# Fitting a nanobody to a bacterial MmcQ/YjbR protein

The target is a bacterial DNA-binding protein of the MmcQ/YjbR family, or possibly one domain of it.

Target sequence: MDRDVRTQVIGRIQSLYGVSPEYLWSSSPDSAVFRHTENGKWFGVLMRVSAEKLPRLRETGTGGTEFVNILNLKCEPELAAALAAGKRGIFPAYHMNKTHWISVCLNGSVSEEELDSLIELSFELTGV

Starting nanobody (VHH) sequence: EVQLVESGGGLVQAGGSLRLSCVASGITFKNYAQAWYRQPPGNERDWVATIFPSLKLYADSVKGRFTVSRDNAKNTLYLQMNSLEPEDTATYYCWDFSSRIWGQGTLVTVSS

In silico complex, binder last:
């Protein structure tokens, strides 16, 4: 199940944008970066993180022993703040600049359709 | 020279429906994104919905009741609001991501 979501996201990005994942950290070998080939800007970072790093998940009692998949995406500051406040599975970014990035939890709280929209937005914001 | 003009607001009873429009001039709504936001009396502006060429996003508070749509031939963004609740009372604003401009707003009042 968890492998299905990760594989689906990687495959979707490859199919739609022609972008393959890059693995840039030996200490976090499963973290995948997606960047534009033309300008090198990152538009997505797929990570597996402890649930305790995501404030609302921690507050719901999902303890720090569980791991979840997140996709970090670039977003306009106004929309990033709005999404983090208005969508249960969206958080101020882990690891990335919190003003311009969001973390989308890949646990089903954000639908595949909604996720596709957020990826498209990030891709367009980081393009030339 | 770029303007977004919202319309369609008004007074409606709870459970009712309204359709808002946002007509753009000086720009063309294209294969990118526009959004609706709302500002309840005495509160900050909240995100409502965003439309992309093929997909739509909604705040959890309106999902299933509101539908965003776009008519590119008329350069117009729409928000269909069904099952309205008093909590939906706000001034509704149109936002275009490419030009980064707001409209003037249109007031929706939902009475109980």
């Amino acid at each position: 199940m968890d492998r299905d979501v990760r594989t689906q996201v990687i495959g979707r990005i490859q199919s739609l944008y022609g972008v393959s994942p890059e693995y840039l950290w030996s200490s976090s070998p499963d973290s995948a970066v997606f960047r534009h080939t033309e300008n090198g800007k990152w538009f997505g970072v797929l990570m597996r993180v402890s649930a305790e790093k995501l404030p609302r998940l921690r507050e719901t009692g999902t303890g720090g022993t569980e791991f979840v998949n997140i996709l970090n995406l670039k977003c306009e500051p106004e929309l990033a703040a709005a999404l983090a406040a208005g969508k249960r599975g969206i958080f101020p970014a882990y690891h990335m600049n919190k003003t311009h990035w969001i973390s989308v939890c890949l646990n089903g709280s954000v639908s595949e359709e909604e996720l596709d929209s957020l990826i498209e937005l990030s891709f367009e914001l980081t393009g030339v | 020279e770029v303007q977004l003009v919202e319309s369609g607001g008004g007074l409606v009873q709870a459970g009712g429906s309204l359709r808002l429009s946002c007509v753009a001039s000086g720009i063309t709504f294209k294969n990118y994104a526009q959004a609706w936001y709302r500002q309840p009396p005495g509160n900050e502006r909240d995100w409502v919905a965003t439309i992309f060429p093929s997909l739509k996003l909604y705040a959890d508070s309106v999902k299933g009741r509101f539908t965003v749509s776009r008519d590119n031939a008329k350069n117009t963004l729409y928000l269909q609001m069904n099952s309205l609740e008093p909590e939906d009372t706000a001034t509704y604003y149109c936002w275009d991501f490419s030009s980064r401009i707001w409209g003037q707003g249109t007031l929706v009042t939902v009475s109980s």

The site combines helical stretches around target L79 and L121, where hydrophobic residues mix with glutamates, and loop residues such as E76 and K87. Numbering runs sequentially along each chain and follows no antibody scheme. Every structure and outcome here is computed, and none is measured. Each trial mutates the current lead, the best design so far, and is compared with it.

## CDR1 and CDR2 along the helices

Q: Binder K30 has no stable target contact, and L55 packs against target S117. What does K30E+L55I do?

A: It brings a predicted gain and becomes the current lead. E30 also stays out of contact, while I55 keeps S117 and adds target E120 and L121; binder F97 loses target E76. Isoleucine's branching may suit this helix, but lower positive charge near an acidic site could also help.

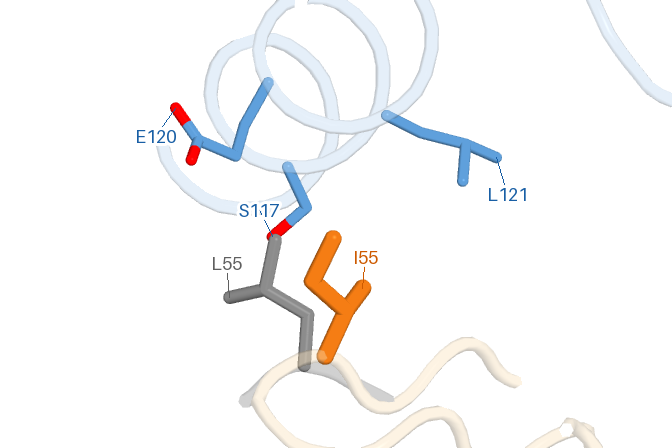
L55I near target S117, E120 and L121, with the old binder laid onto the new pose, the old side chain gray, the new one orange and target residues blue. Each close-up shows one of several predicted models, with close polar atoms joined by dashes; some don't hold up in repeat predictions, and the text doesn't count them.

Q: Binder I55 rests on target S117, E120 and L121, and Y58 hydrogen-bonds through its backbone to target K87. How does I55F+Y58D fare?

A: It ranks far worse. No reliable pose emerges, so neither the bulky ring nor the new acid can be singled out.

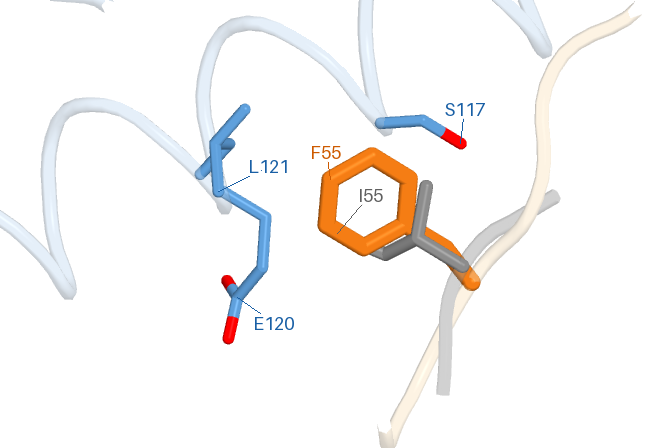
I55F laid onto the earlier pose, near target S117, E120 and L121.

Q: Binder A33, in CDR1, makes no lasting contact. What follows from A33M?

A: A large predicted gain makes this the current lead. M33 packs on target E76 and L79, while binder F52 gives up its contact with L79. The long, flexible methionine probably fills space that alanine leaves empty.

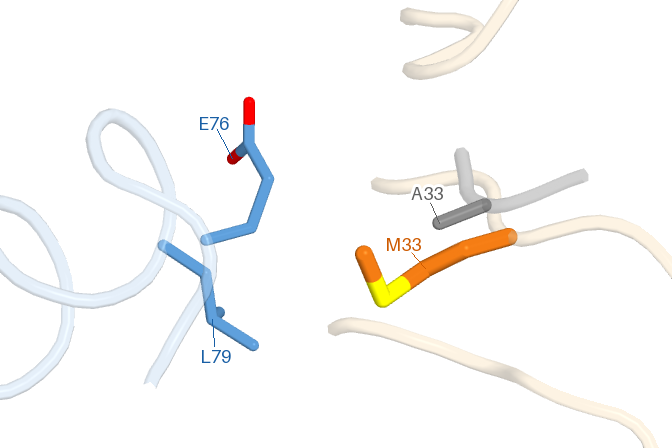
A33M with target E76 and L79.

Q: Binder L57 packs on target L118, and the Y58 backbone bonds to target K87. Where does L57F+Y58D rank?

A: Far worse than the current lead. F57 touches target E114 and L118, and D58 keeps the backbone bond, but binder K63 and F97 lose packing on target E114 and E78, respectively. The new ring may shift the fit, though D58 could equally be responsible.

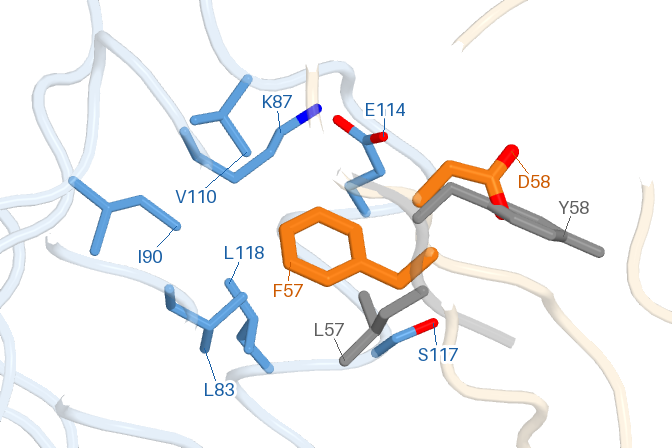
L57F+Y58D with target residues including K87, E114 and L118.

Q: Binder M33 lies against target E76 and L79, and Y58 has its backbone bond to target K87. What comes of M33L+Y58T?

A: The pair scores below the current lead. T58 retains the bond, but L33 only grazes target E76, L79 and L121. Binder F52 loses L121, while L57 gains target E114. Leucine may lack methionine's reach, although losing the tyrosine could contribute.

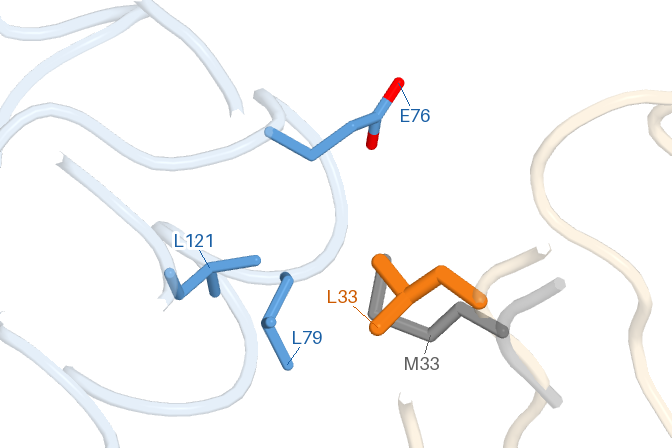
M33L with target E76, L79 and L121.

Q: Binder T28 has no regular contact with the target. What is the effect of T28S?

A: The ranking is essentially unchanged, and the current lead stays. S28 is likewise out of contact, which probably explains the tolerance. A hydrogen bond appears between binder K63 and target S111 without evident benefit.

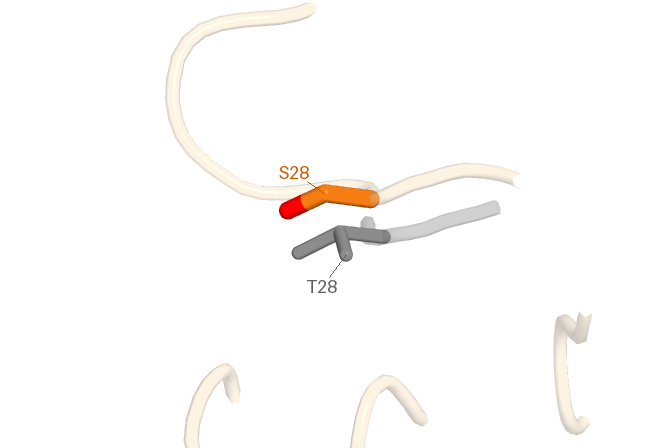
T28S, with no target residue close enough to draw.

## CDR3 and the CDR2 strands

Q: Binder R100, in CDR3, forms a salt bridge with target E78. How does R100E compare?

A: It gives a predicted loss. E100 holds no stable contact, as expected when charge reversal turns attraction to E78 into repulsion.

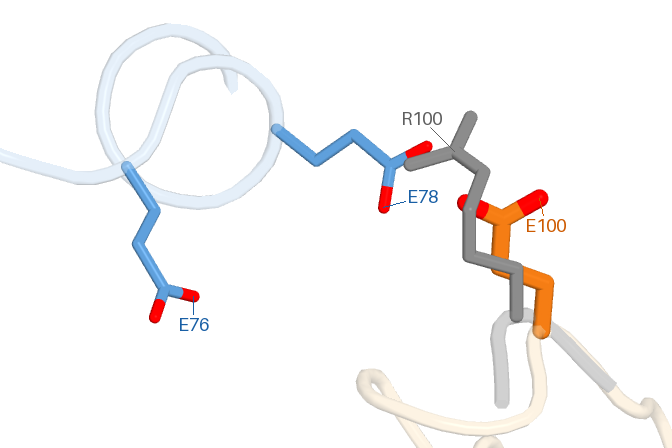
R100E with target E76 and E78.

Q: Binder L57 sits on target L118, beside the backbone bond from Y58 to target K87. What happens with L57R+Y58K?

A: It scores far below the current lead and yields no trustworthy pose. Arginine may be a poor partner for a leucine despite the nearby acids, but its effect cannot be separated from that of K58.

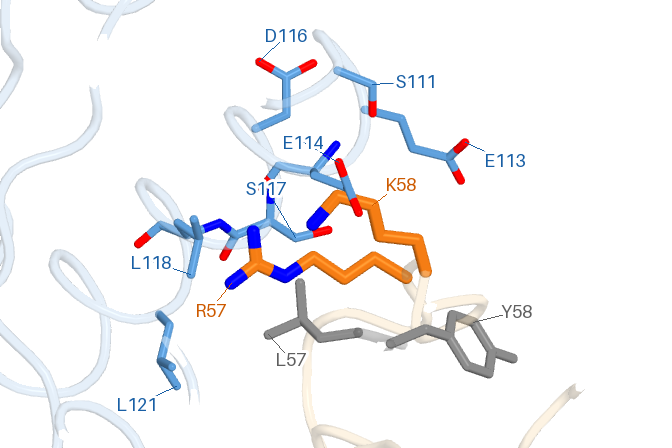
L57R+Y58K laid onto the earlier pose, near target residues including E114, S117 and L118.

Q: Binder I55 covers target S117, E120 and L121, and R100 pairs with target E78. How does I55T+R100K rank?

A: Far worse. K100 preserves the salt bridge, and binder F52 regains target L79. T55 packs on and hydrogen-bonds to S117 but no longer reaches E120 or L121, suggesting that a polar bond may not replace isoleucine's broader packing.

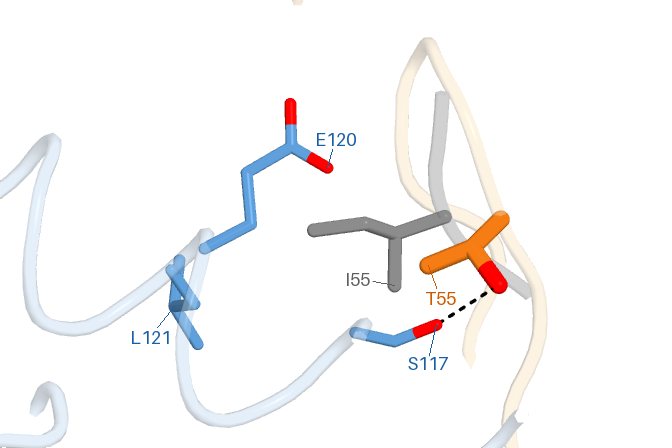
I55T with target S117, E120 and L121.

Q: Binder T50 touches target L79, and R100 bridges to target E78. What does T50F+R100N bring?

A: A large predicted loss. F50 packs on L79 and target A82, while N100 has no lasting contact. Binder W95 picks up E78, and F97 loses L79. Crowding around L79 and the missing charge are both plausible causes.

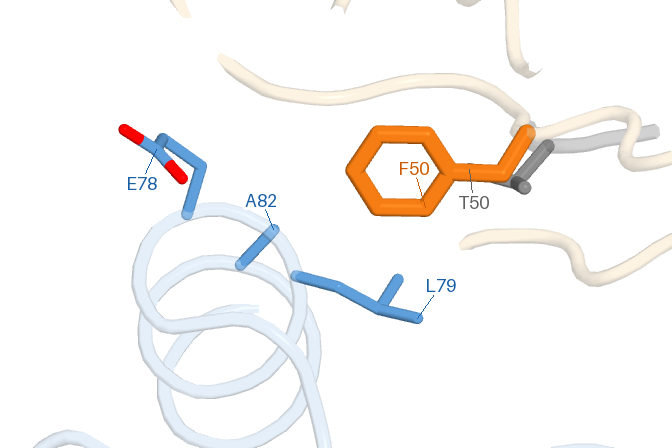
T50F with target E78, L79 and A82.

Q: Starting again from binder T50 against target L79, what does T50N do alone?

A: It ranks far worse. N50 still packs on L79, and binder F52 and L57 add target E124 and E114, respectively, so the contacts do not explain the drop. A polar amide may sit badly against leucine.

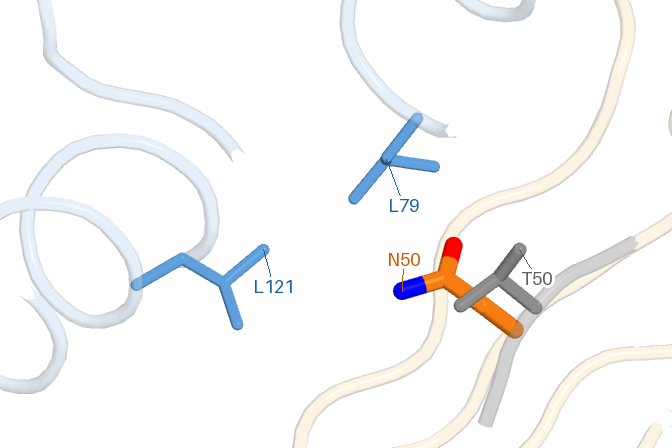
T50N with target L79 and L121.

Q: Binder S54 just brushes target E120, and L57 packs on target L118. Where does S54P+L57Y score?

A: Far below the current lead, with no dependable pose. Proline could distort CDR2, or tyrosine could be too large beside L118.

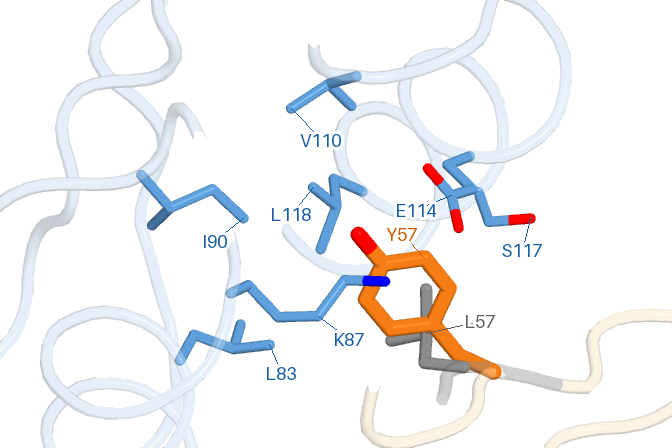
L57Y with target residues including L83, E114 and L118.

Q: Binder L57 meets target L118, and R100 meets target E78. What results from L57V+R100K?

A: The predicted loss is large, and the nanobody cannot be placed with confidence. Lysine keeps the positive charge, so suspicion leans toward valine being too short, though this pair alone cannot settle it.

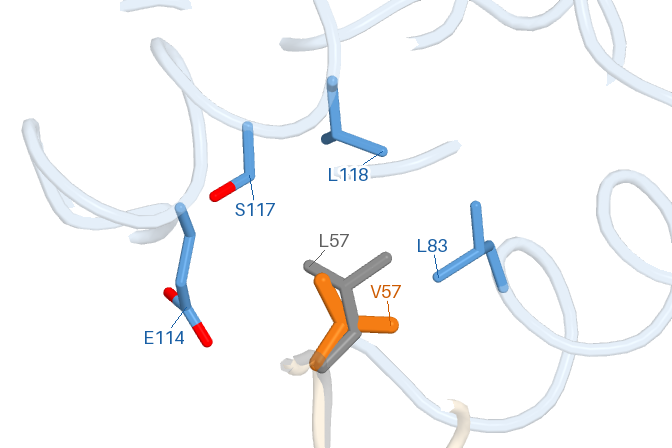
L57V laid onto the earlier pose, near target L83, E114, S117 and L118.

Q: Binder T50 rests against target L79. How does the similarly shaped T50V fare?

A: It scores below the current lead. V50 keeps L79, and binder L57 adds target E114. Since valine replaces only the hydroxyl with a methyl, that hydroxyl may matter in a way the target contacts do not reveal.

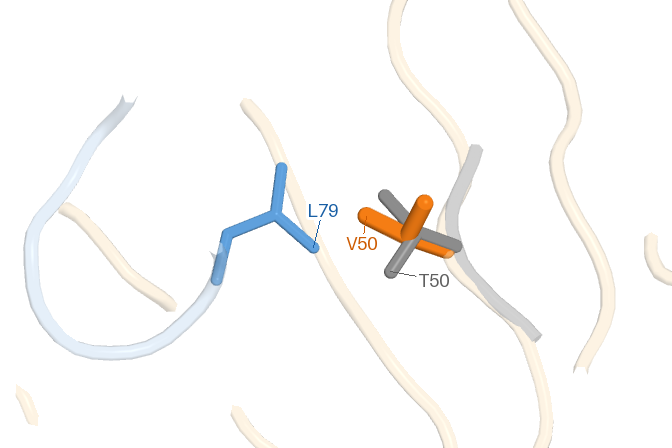
T50V with target L79.

## Around the acidic residues and target L79

Q: Binder P53, in CDR2, has no persistent target contact. What does P53L do?

A: It ranks better and becomes the current lead. L53 packs on target E124, and binder Y32 now hydrogen-bonds to target E76 and packs on both E76 and L125. Leucine's reach, perhaps with a freer backbone, may help both loops settle.

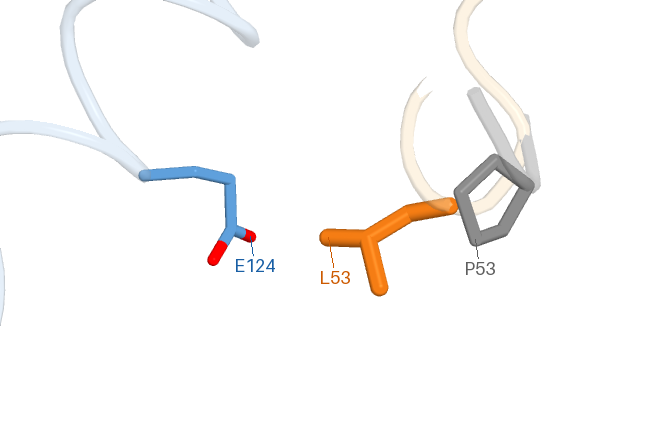
P53L with target E124.

Q: Binder T50 still packs on target L79. What is the outcome of T50Y?

A: The variant scores far below the current lead and lacks a credible pose. Tyrosine keeps a hydroxyl, but on a ring probably too large for this space.

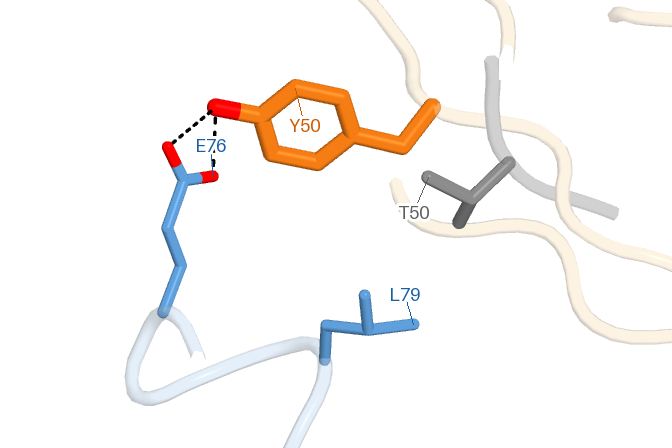
T50Y with target E76 and L79.

Q: Binder R100 holds its salt bridge to target E78. How does R100Y rank?

A: Far worse, with the pose left uncertain. Tyrosine cannot form the salt bridge. Charge alone does not explain a larger drop than R100E gives, so the ring may also fit poorly.

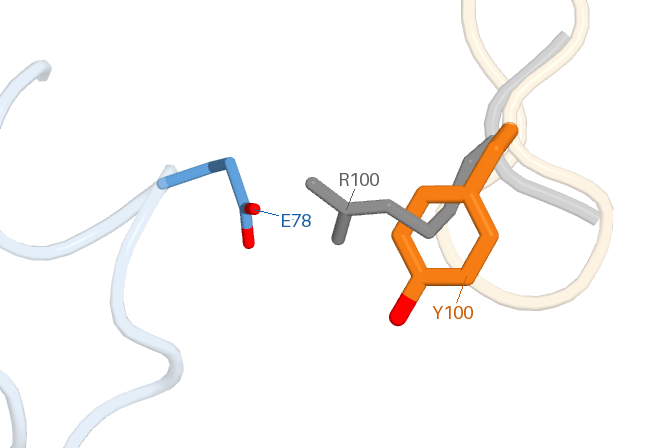
R100Y laid onto the earlier pose, near target E78.

Q: Binder T50 contacts target L79, and R100 contacts target E78. What follows from T50F+R100W?

A: A large predicted loss, without a convincing pose. Added bulk at 50 and lost charge at 100 could each be responsible.

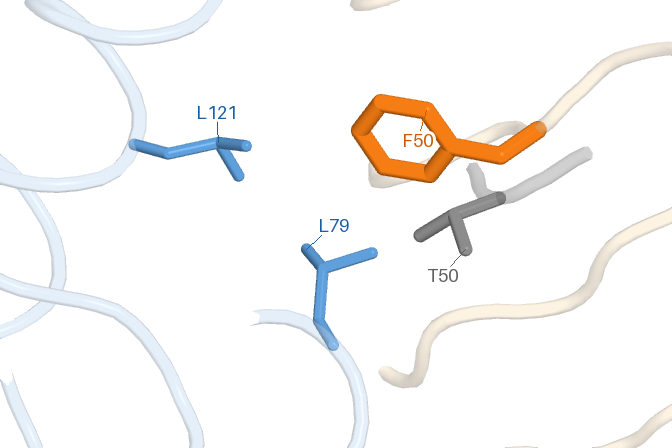
T50F with target L79 and L121.

Q: With binder R100 paired to target E78, what does R100K do alone?

A: It scores about level, and the current lead is kept. K100 maintains the salt bridge, so positive charge seems to be what counts. This points to I55T and L57V as the likelier causes of the losses in their pairs with R100K, although those trials use an earlier lead.

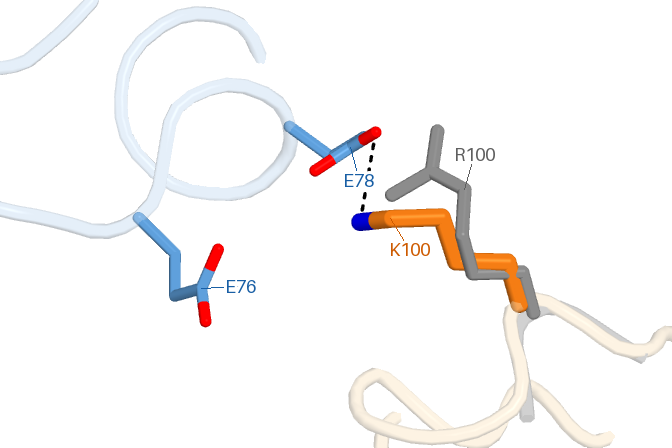
R100K with target E76 and E78.

## What this target wants from a binder

The best design carries K30E+A33M+P53L+L55I. It ranks far better than the start, and its predicted interface is confident.

Final sequence: EVQLVESGGGLVQAGGSLRLSCVASGITFENYMQAWYRQPPGNERDWVATIFLSIKLYADSVKGRFTVSRDNAKNTLYLQMNSLEPEDTATYYCWDFSSRIWGQGTLVTVSS

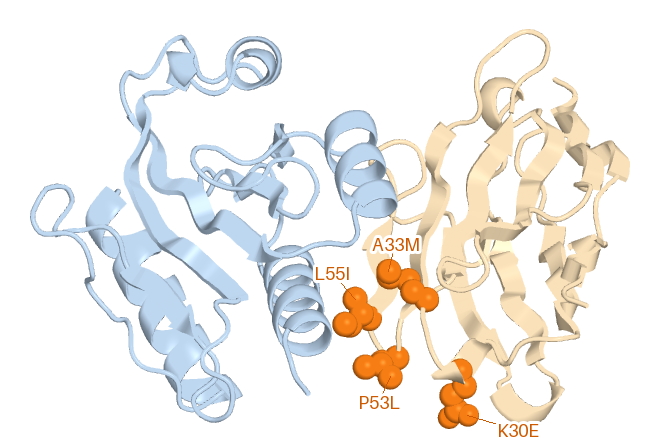
The final complex, with the target pale blue, the binder pale orange and side chains that differ from the start as orange spheres.

The predictions favor well-fitted aliphatic side chains on the binder: a long methionine at 33 against target E76 and L79, leucine at 53 against E124, isoleucine at 55 across S117, E120 and L121, and leucine at 57 on L118. Support for binder positions 55 and 57 comes from paired mutations. Binder position 50 does best with threonine, and position 100 with arginine or lysine facing target E78.

Several binder residues that no trial mutates also carry the modelled interface. W47 packs on target L79, A82, L83 and K87; D60 bonds to target G86, K87 and R88; and K63 pairs with target E114. The binder's aromatic Y32, F52 and F97 add packing.

The predictions disfavor rings at binder position 50, loss of positive charge at 100, and probably shorter or bulkier residues at 55 and 57. Every variant replacing binder Y58 ranks worse, though always with a second mutation. Extra contacts alone are a poor guide, since several variants add them and still score below the current lead.